# Reading an antibody interface with a DUF2795 protein

The starting design is an antibody Fv modelled against a DUF2795 domain-containing protein from Microbacterium. Nothing here was measured: structures and outcomes alike are computed predictions.

Target: MRHHSPHTSTLESAAHERLLGTLRSIDYPATKDDLLRIAVLDHLEVPTIDAIHELPTRDYHGISEVLKEIALD

Starting design: VH: EVQLVESGGGLVQPGGSLRLSCAASGFTLSDYNMHWVRQAPGKGLEWVASIQFRLGSNYYADSVKGRFTISADTSKNTAYLQMNSLRAEDTAVYYCARLGGGLQFDYWGQGTLVTVSS VL: DIQMTQSPSSLSASVGDRVTITCRASQSISNKLAWYQQKPGKAPKLLIYSASTLQSGVPSRFSGSRSGTDFTLTISSLQPEDFATYYCQQSDSSPRTFGQGTKVEIK

Folding the sequences together gives this model.
Amino acid sequence: MRHHSPHTSTLESAAHERLLGTLRSIDYPATKDDLLRIAVLDHLEVPTIDAIHELPTRDYHGISEVLKEIALD
Amino acid sequence: EVQLVESGGGLVQPGGSLRLSCAASGFTLSDYNMHWVRQAPGKGLEWVASIQFRLGSNYYADSVKGRFTISADTSKNTAYLQMNSLRAEDTAVYYCARLGGGLQFDYWGQGTLVTVSS
Amino acid sequence: DIQMTQSPSSLSASVGDRVTITCRASQSISNKLAWYQQKPGKAPKLLIYSASTLQSGVPSRFSGSRSGTDFTLTISSLQPEDFATYYCQQSDSSPRTFGQGTKVEIK
């Protein structure tokens, strides 16, 4: 509940910050499979990994492209 | 001491091929993302390709996609750039560079010159 | 692609001068900017990364700063070995892109 956005918050505040930390460290471009592999290697939370699984299958060229597509609920 | 040494440059005709090598010492190549960056004579720097060992993924600039292939032999601590269907605009000094933790190129080789001319 | 616009393209300066080089990104790149020095016939050498972090072994007369999408490299007191071409480079988005370079020449 801690960092709930008003209508879409399913990630804990700490989990969201860890996701951002991982995404900022990436040597873009990255595919969805690359994002999943890095998330597992960084030990991100299961809900976060599930949200990454829901991303469209394509190349991501930067953090802003990932954040546009990721579902936080 | 970290060192990168490129080799394999030379003179080649348009449509020809060359394979560049980047021999690494002082670190394990597969622990880092490695990149190729080129510089045409008297011009600026252009990113060419990257290899991400942990992910098994390789990436290319649009200008070289389908013609260049980045690879590595980890047993030799060496990265490669196979360049096919070379064009005059591929004439440049080719550098290999190691990616640091801040996503910067922290070490560069001395470069190897590729000249594509008829 | 993110365009990196350096200014000036060249400048002439004397030893001891304060030199400022600017790099503007065409969109937000966070602090994902590096500065390189390149001398004729040599590979680029990293000076600054993450916008303002000085690379180990680089003299403290070099510094970097950020204001939004504007990035600045400053040499507080120019030395004879600092006459070179300087490049900025963003690592926020693919493809990685460099500024066109700034040549610093002796007056």

Numbering runs sequentially along each chain, not by an antibody scheme. The binder surrounds Asp27, in a target loop: heavy Asn33 and His35 hydrogen-bond to it, heavy Gln52 bonds to its backbone, heavy Leu99 and Leu103 rest against it, and light Arg96 forms a salt bridge. Heavy Ser57 and Tyr59 bond to target Asp34 on a helix, while light Ser94 holds target His61.

## Mutant 1

Is the binder predicted to attach better after heavy Gly101Tyr, heavy Gly102Asn and light Asp92Glu?

Result: Yes, predicted attachment improves. Light Asp92 only grazed the target, whereas the longer glutamate hydrogen-bonds to target Ser64. Neither new heavy residue makes steady contact, heavy Leu103 leaves target Ile26 and Asp27, and light Lys32 loses its bond to target Arg24. No edit can be credited alone. All three enter the parent sequence, the running best.

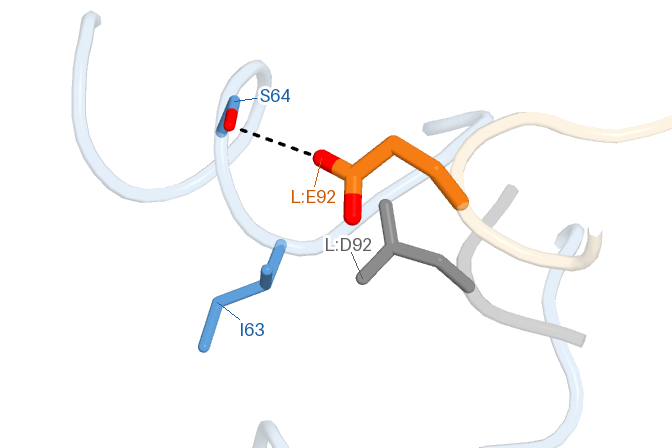
Light Asp92Glu beside target Ile63 and Ser64, with the old side chain gray, the new one orange and target residues blue. Each close-up shows one of several predicted models, with close polar atoms joined by dashes; the text goes by what most predictions agree on, which may be fewer bonds.

## Mutant 2

Suppose heavy Leu103Gly and light Ser50Tyr are introduced. What happens to binding?

Result: It is predicted to weaken greatly. Glycine removes the side chain resting on target Ser25 and may loosen the loop, while light Ser50 had no steady contact to lose. No reliable pose emerges, and the parent sequence stays.

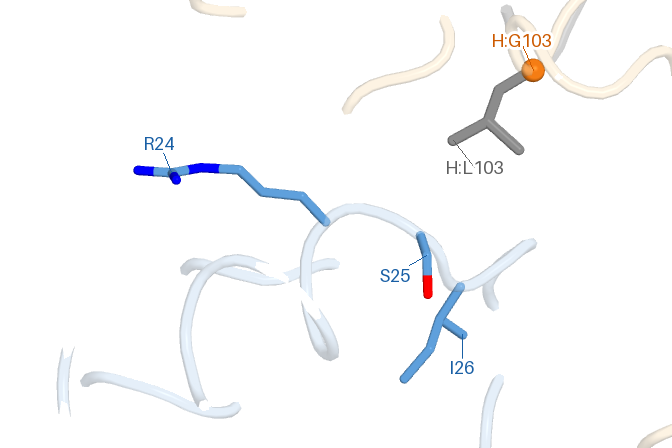
Heavy Leu103Gly near target Arg24, Ser25 and Ile26.

## Mutant 3

Do heavy Asn33Ala, Ser57Val and Leu99Val compromise recognition?

Result: Yes, predicted recognition suffers severely, so the edits are dropped. They remove hydrogen-bonding groups for target Asp27 and Asp34 and shorten a side chain touching the former. These acids may miss their polar partners, though the pose is too uncertain to tell.

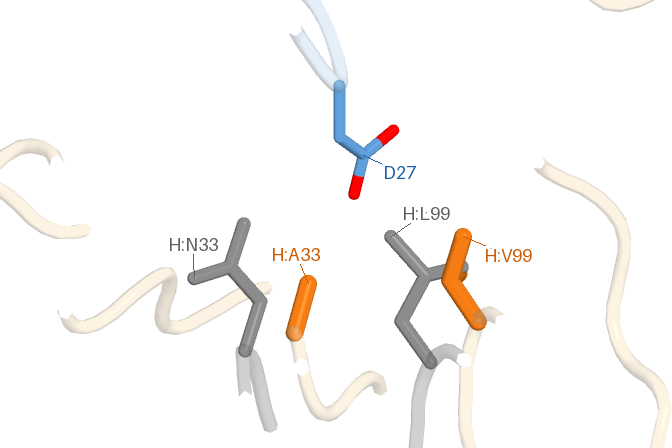
Heavy Asn33Ala and Leu99Val around target Asp27.

## Mutant 4

How do heavy Ser57Val, heavy Tyr59Leu and light Ser94His change binding?

Result: They sharply erode predicted binding and are discarded. Valine and leucine cannot replace the hydroxyl bonds to target Asp34, and histidine may crowd target Pro29 and His61. The binder cannot be placed reliably.

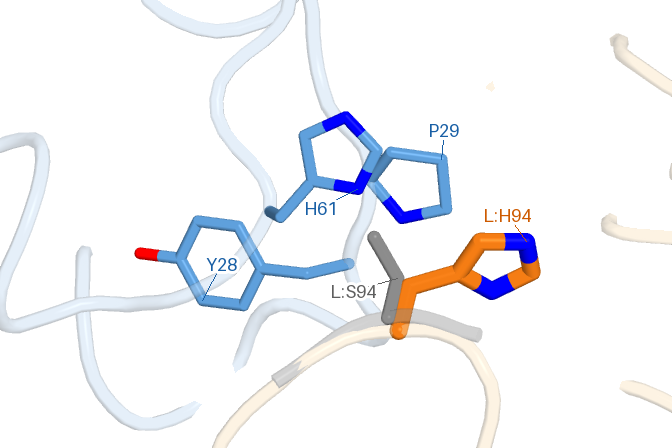
Light Ser94His beside target Tyr28, Pro29 and His61.

## Mutant 5

With heavy His35Lys, heavy Leu55Phe and light Arg96Tyr, is binding better, worse or the same?

Result: Worse, by prediction, so the parent sequence stands. The salt bridge to target Asp27 passes to heavy Lys35, while light Tyr96 hydrogen-bonds to that acid. Heavy Phe55 trades target Ile38 for Ile26. Bonds to target Thr31 and Ser64 vanish as others form, so the contacts offer no single cause.

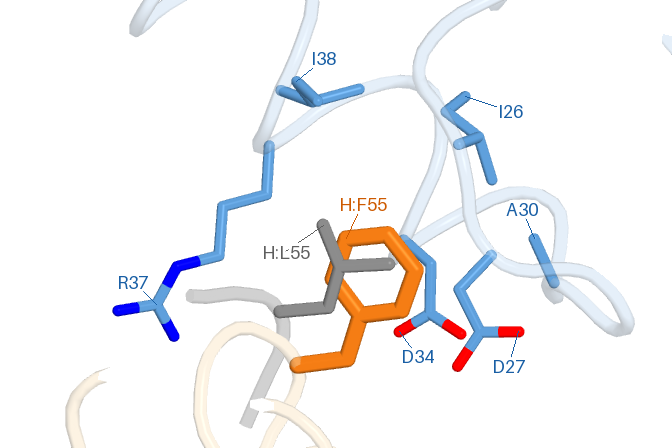
Heavy Leu55Phe among target Ile26, Asp34 and Ile38.

## Mutant 6

Does the binder attach better after heavy Asn33Val and light Lys32Phe?

Result: No, it is predicted to attach far less well, and the pair is set aside. Valine cannot keep asparagine's hydrogen bond to target Asp27. Light Lys32 had no steady partner, and without a trustworthy pose the ring's role is unknown.

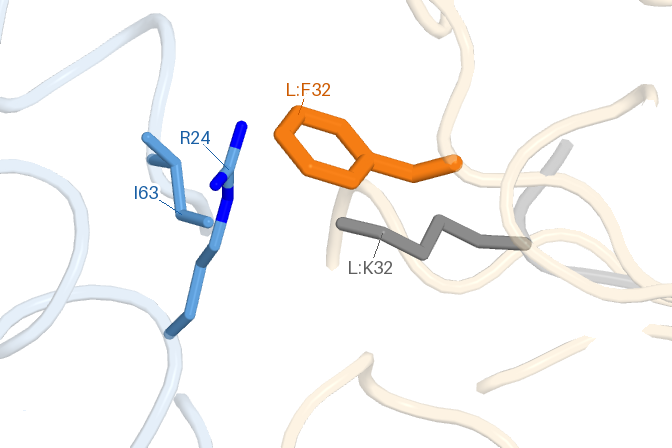
Light Lys32Phe near target Arg24 and Ile63.

## Mutant 7

Suppose the binder takes heavy Arg54Asn, Ser57Lys and Leu99Tyr. What follows?

Result: Binding is expected to fall steeply, so none is kept. Heavy Arg54 lay against target Ile38 and formed a salt bridge with target Asp42, which neutral asparagine cannot do. The other two edits may crowd target Asp34 and Asp27, but the pose is unresolved.

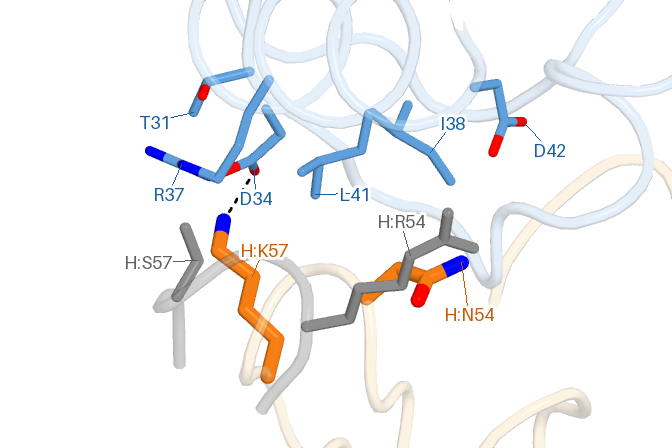
Heavy Arg54Asn and Ser57Lys with target Asp34, Ile38 and Asp42.

## Mutant 8

Is recognition compromised by heavy His35Leu and light Ser94Pro?

Result: Yes, badly in the prediction, and both are dropped. Leucine cannot hydrogen-bond to target Asp27. Proline lacks serine's hydroxyl and backbone NH, which may undo the bonds to target His61. No dependable structure separates these effects.

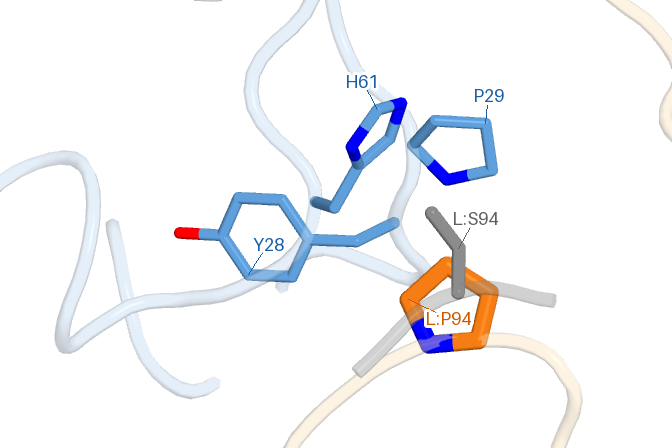
Light Ser94Pro beside target Tyr28, Pro29 and His61.

## Mutant 9

Briefly, how do heavy Asn33Asp, Leu55Lys and Leu103His affect binding?

Result: They greatly erode predicted binding and are rejected. Aspartate may repel target Asp27, and polar side chains replace leucines that touched target Ile38 and Ser25. The new contacts cannot be read reliably.

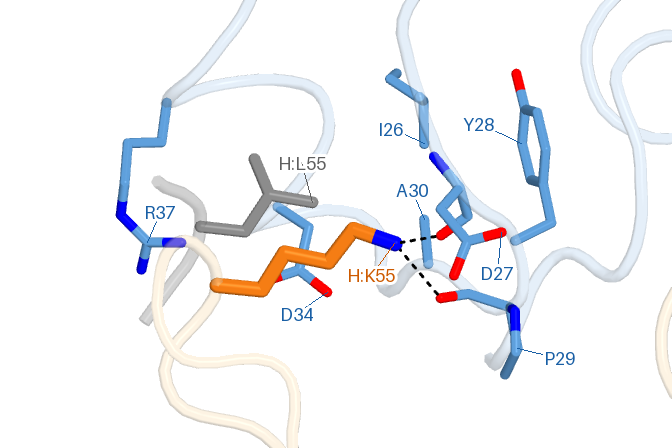
Heavy Leu55Lys near target Ile26, Asp34 and Arg37.

## Mutant 10

How does a mutant with heavy Leu99Phe, heavy Leu103Gly and light Glu92Asp compare with the parent sequence?

Result: It is predicted to be far worse and is not kept. The edits add bulk beside target Asp27, remove packing against target Ser25 and shorten the reach toward target Ser64. With no settled pose, any could contribute.

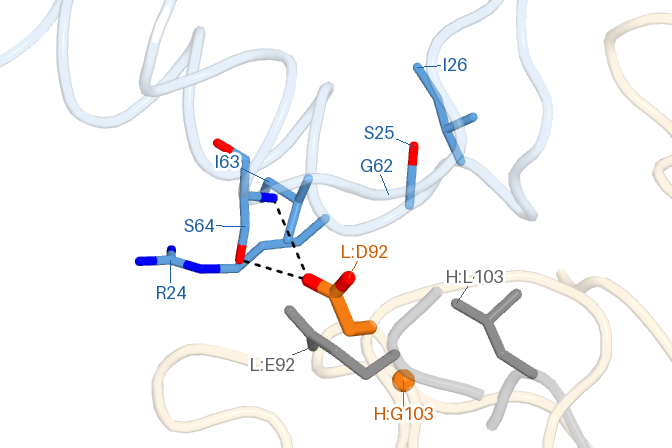
Light Glu92Asp and heavy Leu103Gly with target Ser25 and Ser64.

## Mutant 11

Does attachment improve after heavy Leu55Phe, heavy Leu99Ile and light Glu92Asp?

Result: No, predicted attachment is about as before, and the parent sequence stays. Isoleucine preserves the contact with target Asp27, and phenylalanine adds target Ile26 and Ala30. Aspartate loses the bond to target Ser64, a loss the extra packing may offset.

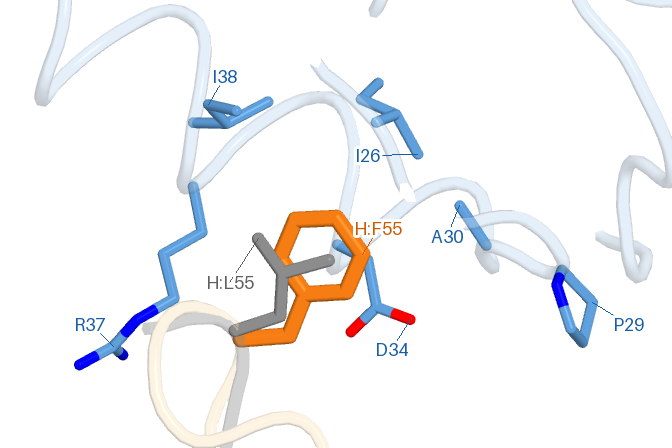
Heavy Leu55Phe among target Ile26, Ala30, Asp34 and Ile38.

## Mutant 12

What happens if heavy Leu55Phe, heavy Ser57Val and light Arg96Glu are introduced?

Result: Predicted binding weakens drastically, so they are discarded. Glutamate puts a negative charge where arginine paired with target Asp27, and valine removes a hydroxyl bonded to target Asp34. Repulsion is plausible, although no firm pose confirms it.

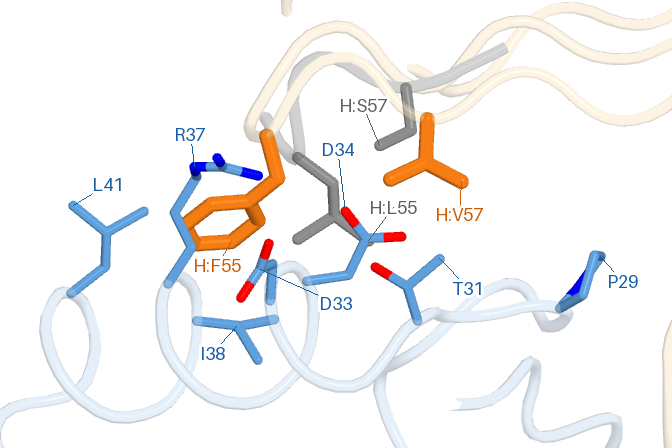
Heavy Leu55Phe and Ser57Val, overlaid on the earlier design's pose, near target Asp34 and Ile38.

## Mutant 13

Do heavy Leu103Gly, light Lys32Phe and light Ser50Tyr compromise recognition?

Result: No, predicted recognition improves, and all three join the parent sequence. Where the old light residues made no steady contact, light Phe32 now meets target Leu20, Arg24 and Ile63, and light Tyr50 meets target Leu20. Heavy Gly103 only brushes target Arg24.

The pose shifts. Target Asp27 exchanges its bonds with heavy Asn33 and His35 for one with heavy Ser50, heavy Asn33 turns to the backbone of target Ser25, and heavy Ser57 releases target Asp34. Only light Lys32Phe separates this design from mutant 2, so it makes the difference in this background, probably by covering a hydrophobic patch on the target's helices.

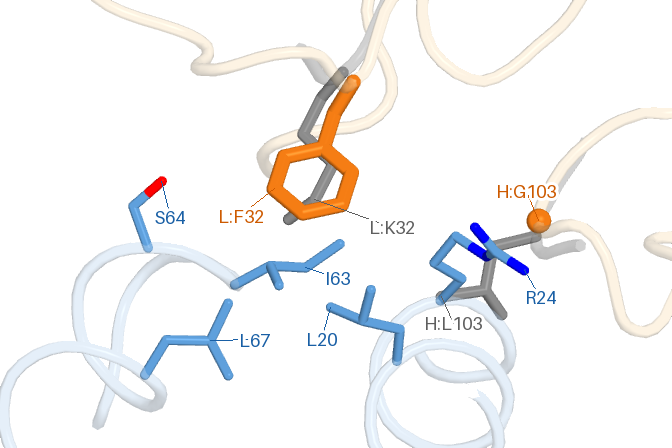
Light Lys32Phe and heavy Leu103Gly near target Leu20, Arg24 and Ile63, with the earlier binder overlaid on the mutant's pose.

## Mutant 14

How do heavy Asn33Val and Gln104Gly change binding?

Result: They greatly boost predicted binding, and both are carried forward. Valine gives up the backbone bond to target Ser25 and only skims the loop, while heavy position 104 has no steady contact before or after. However, heavy Tyr101 now lies against target Thr22 and Ser25 and hydrogen-bonds to target Asp42.

The gain may therefore be indirect, with glycine letting the heavy loop settle. Heavy Asn33Val also appeared in mutant 6; it may cost less here because the asparagine had already left target Asp27.

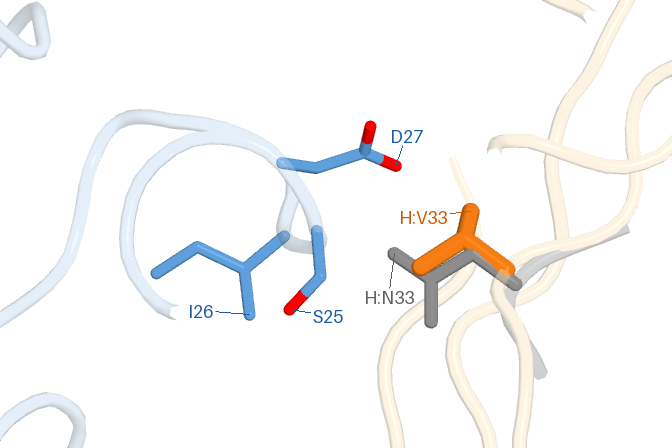
Heavy Asn33Val beside target Ser25, Ile26 and Asp27.

## Mutant 15

Is binding better, worse or the same with heavy Ser50Gly, heavy Leu99Ala and light Arg96Tyr?

Result: Far worse, as computed, so the parent sequence holds. Target Asp27 loses both a hydroxyl and a positive partner, and alanine offers target Ser25 less surface. These losses may explain why no convincing pose forms.

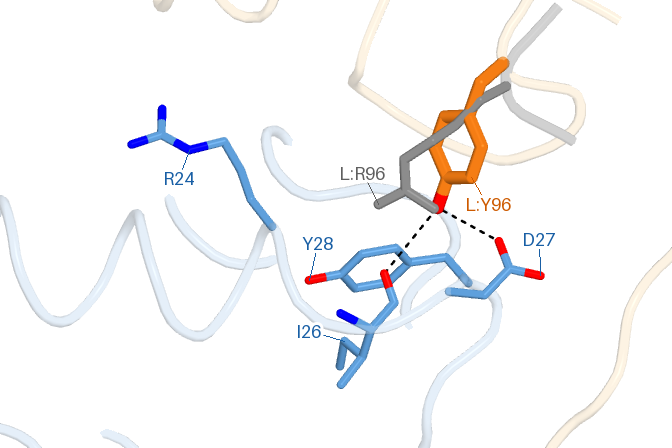
Light Arg96Tyr with target Arg24, Ile26 and Asp27.

## Mutant 16

Suppose heavy Gln52Tyr, Gly100Asp and Gly103Tyr are made. How does binding respond?

Result: It is predicted to drop sharply, and none is retained. Heavy Gln52 fitted against target Ile26 and Asp27, and both glycines grazed target Arg24. Larger side chains may not fit, though the mutant's placement is uncertain.

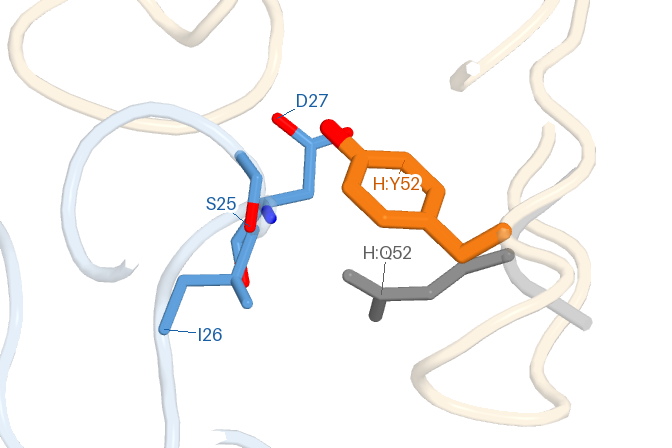
Heavy Gln52Tyr beside target Ser25, Ile26 and Asp27.

## Mutant 17

Do heavy Val33Asn, heavy Gln52Arg and light Phe32Val compromise recognition?

Result: Yes, modelled recognition is greatly reduced, and the edits are dropped. Valine is probably too small to span target Leu20, Arg24, Ile63 and Leu67 as the ring did, and arginine may upset the fit at target Asp27. No reliable pose shows what the restored asparagine does.

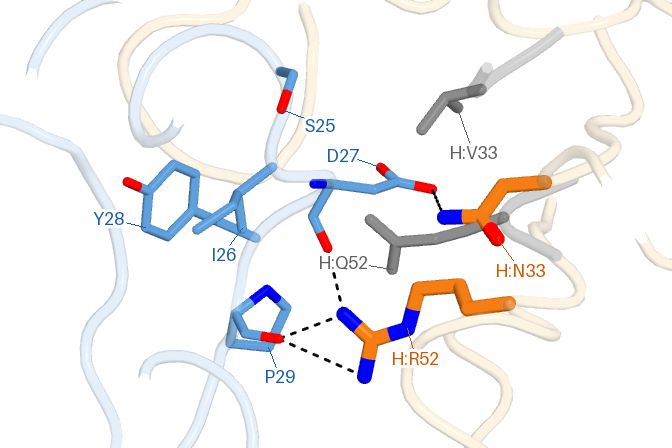
Heavy Gln52Arg and Val33Asn near target Ser25, Ile26 and Asp27.

## What this target wants

Mutant 14 is the best design, with a confidently modelled interface and predicted binding far better than at the start.

Final design: VH: EVQLVESGGGLVQPGGSLRLSCAASGFTLSDYVMHWVRQAPGKGLEWVASIQFRLGSNYYADSVKGRFTISADTSKNTAYLQMNSLRAEDTAVYYCARLGYNGGFDYWGQGTLVTVSS VL: DIQMTQSPSSLSASVGDRVTITCRASQSISNFLAWYQQKPGKAPKLLIYYASTLQSGVPSRFSGSRSGTDFTLTISSLQPEDFATYYCQQSESSPRTFGQGTKVEIK

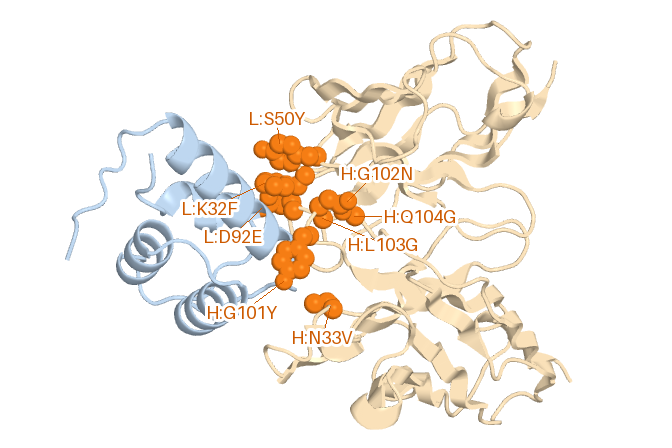
The final complex, with the target pale blue, the binder pale orange and side chains that differ from the start as orange spheres.

The predictions favor positive and polar partners around target Asp27: light Arg96 for a salt bridge, heavy Ser50 for a hydrogen bond and heavy Gln52 for its backbone. They also favor aromatic rings on the target's helices, with light Phe32 over target Leu20, Ile63 and Leu67, and heavy Tyr101 joining heavy Arg54 at target Asp42. Light Glu92 reaches target Ser64, small light Ser94 bonds to the backbone of target Tyr28, and heavy Leu55 and Leu99 supply hydrophobic packing. Glycines at heavy 103 and 104 suit this pose, although the former succeeds only alongside light Phe32.

The predictions disfavor combinations that put acids beside target Asp27, strip its polar partners without replacement, crowd heavy positions 52 or 99, or shrink light Phe32. Because the edits come in groups, most of these single-position lessons remain inferences.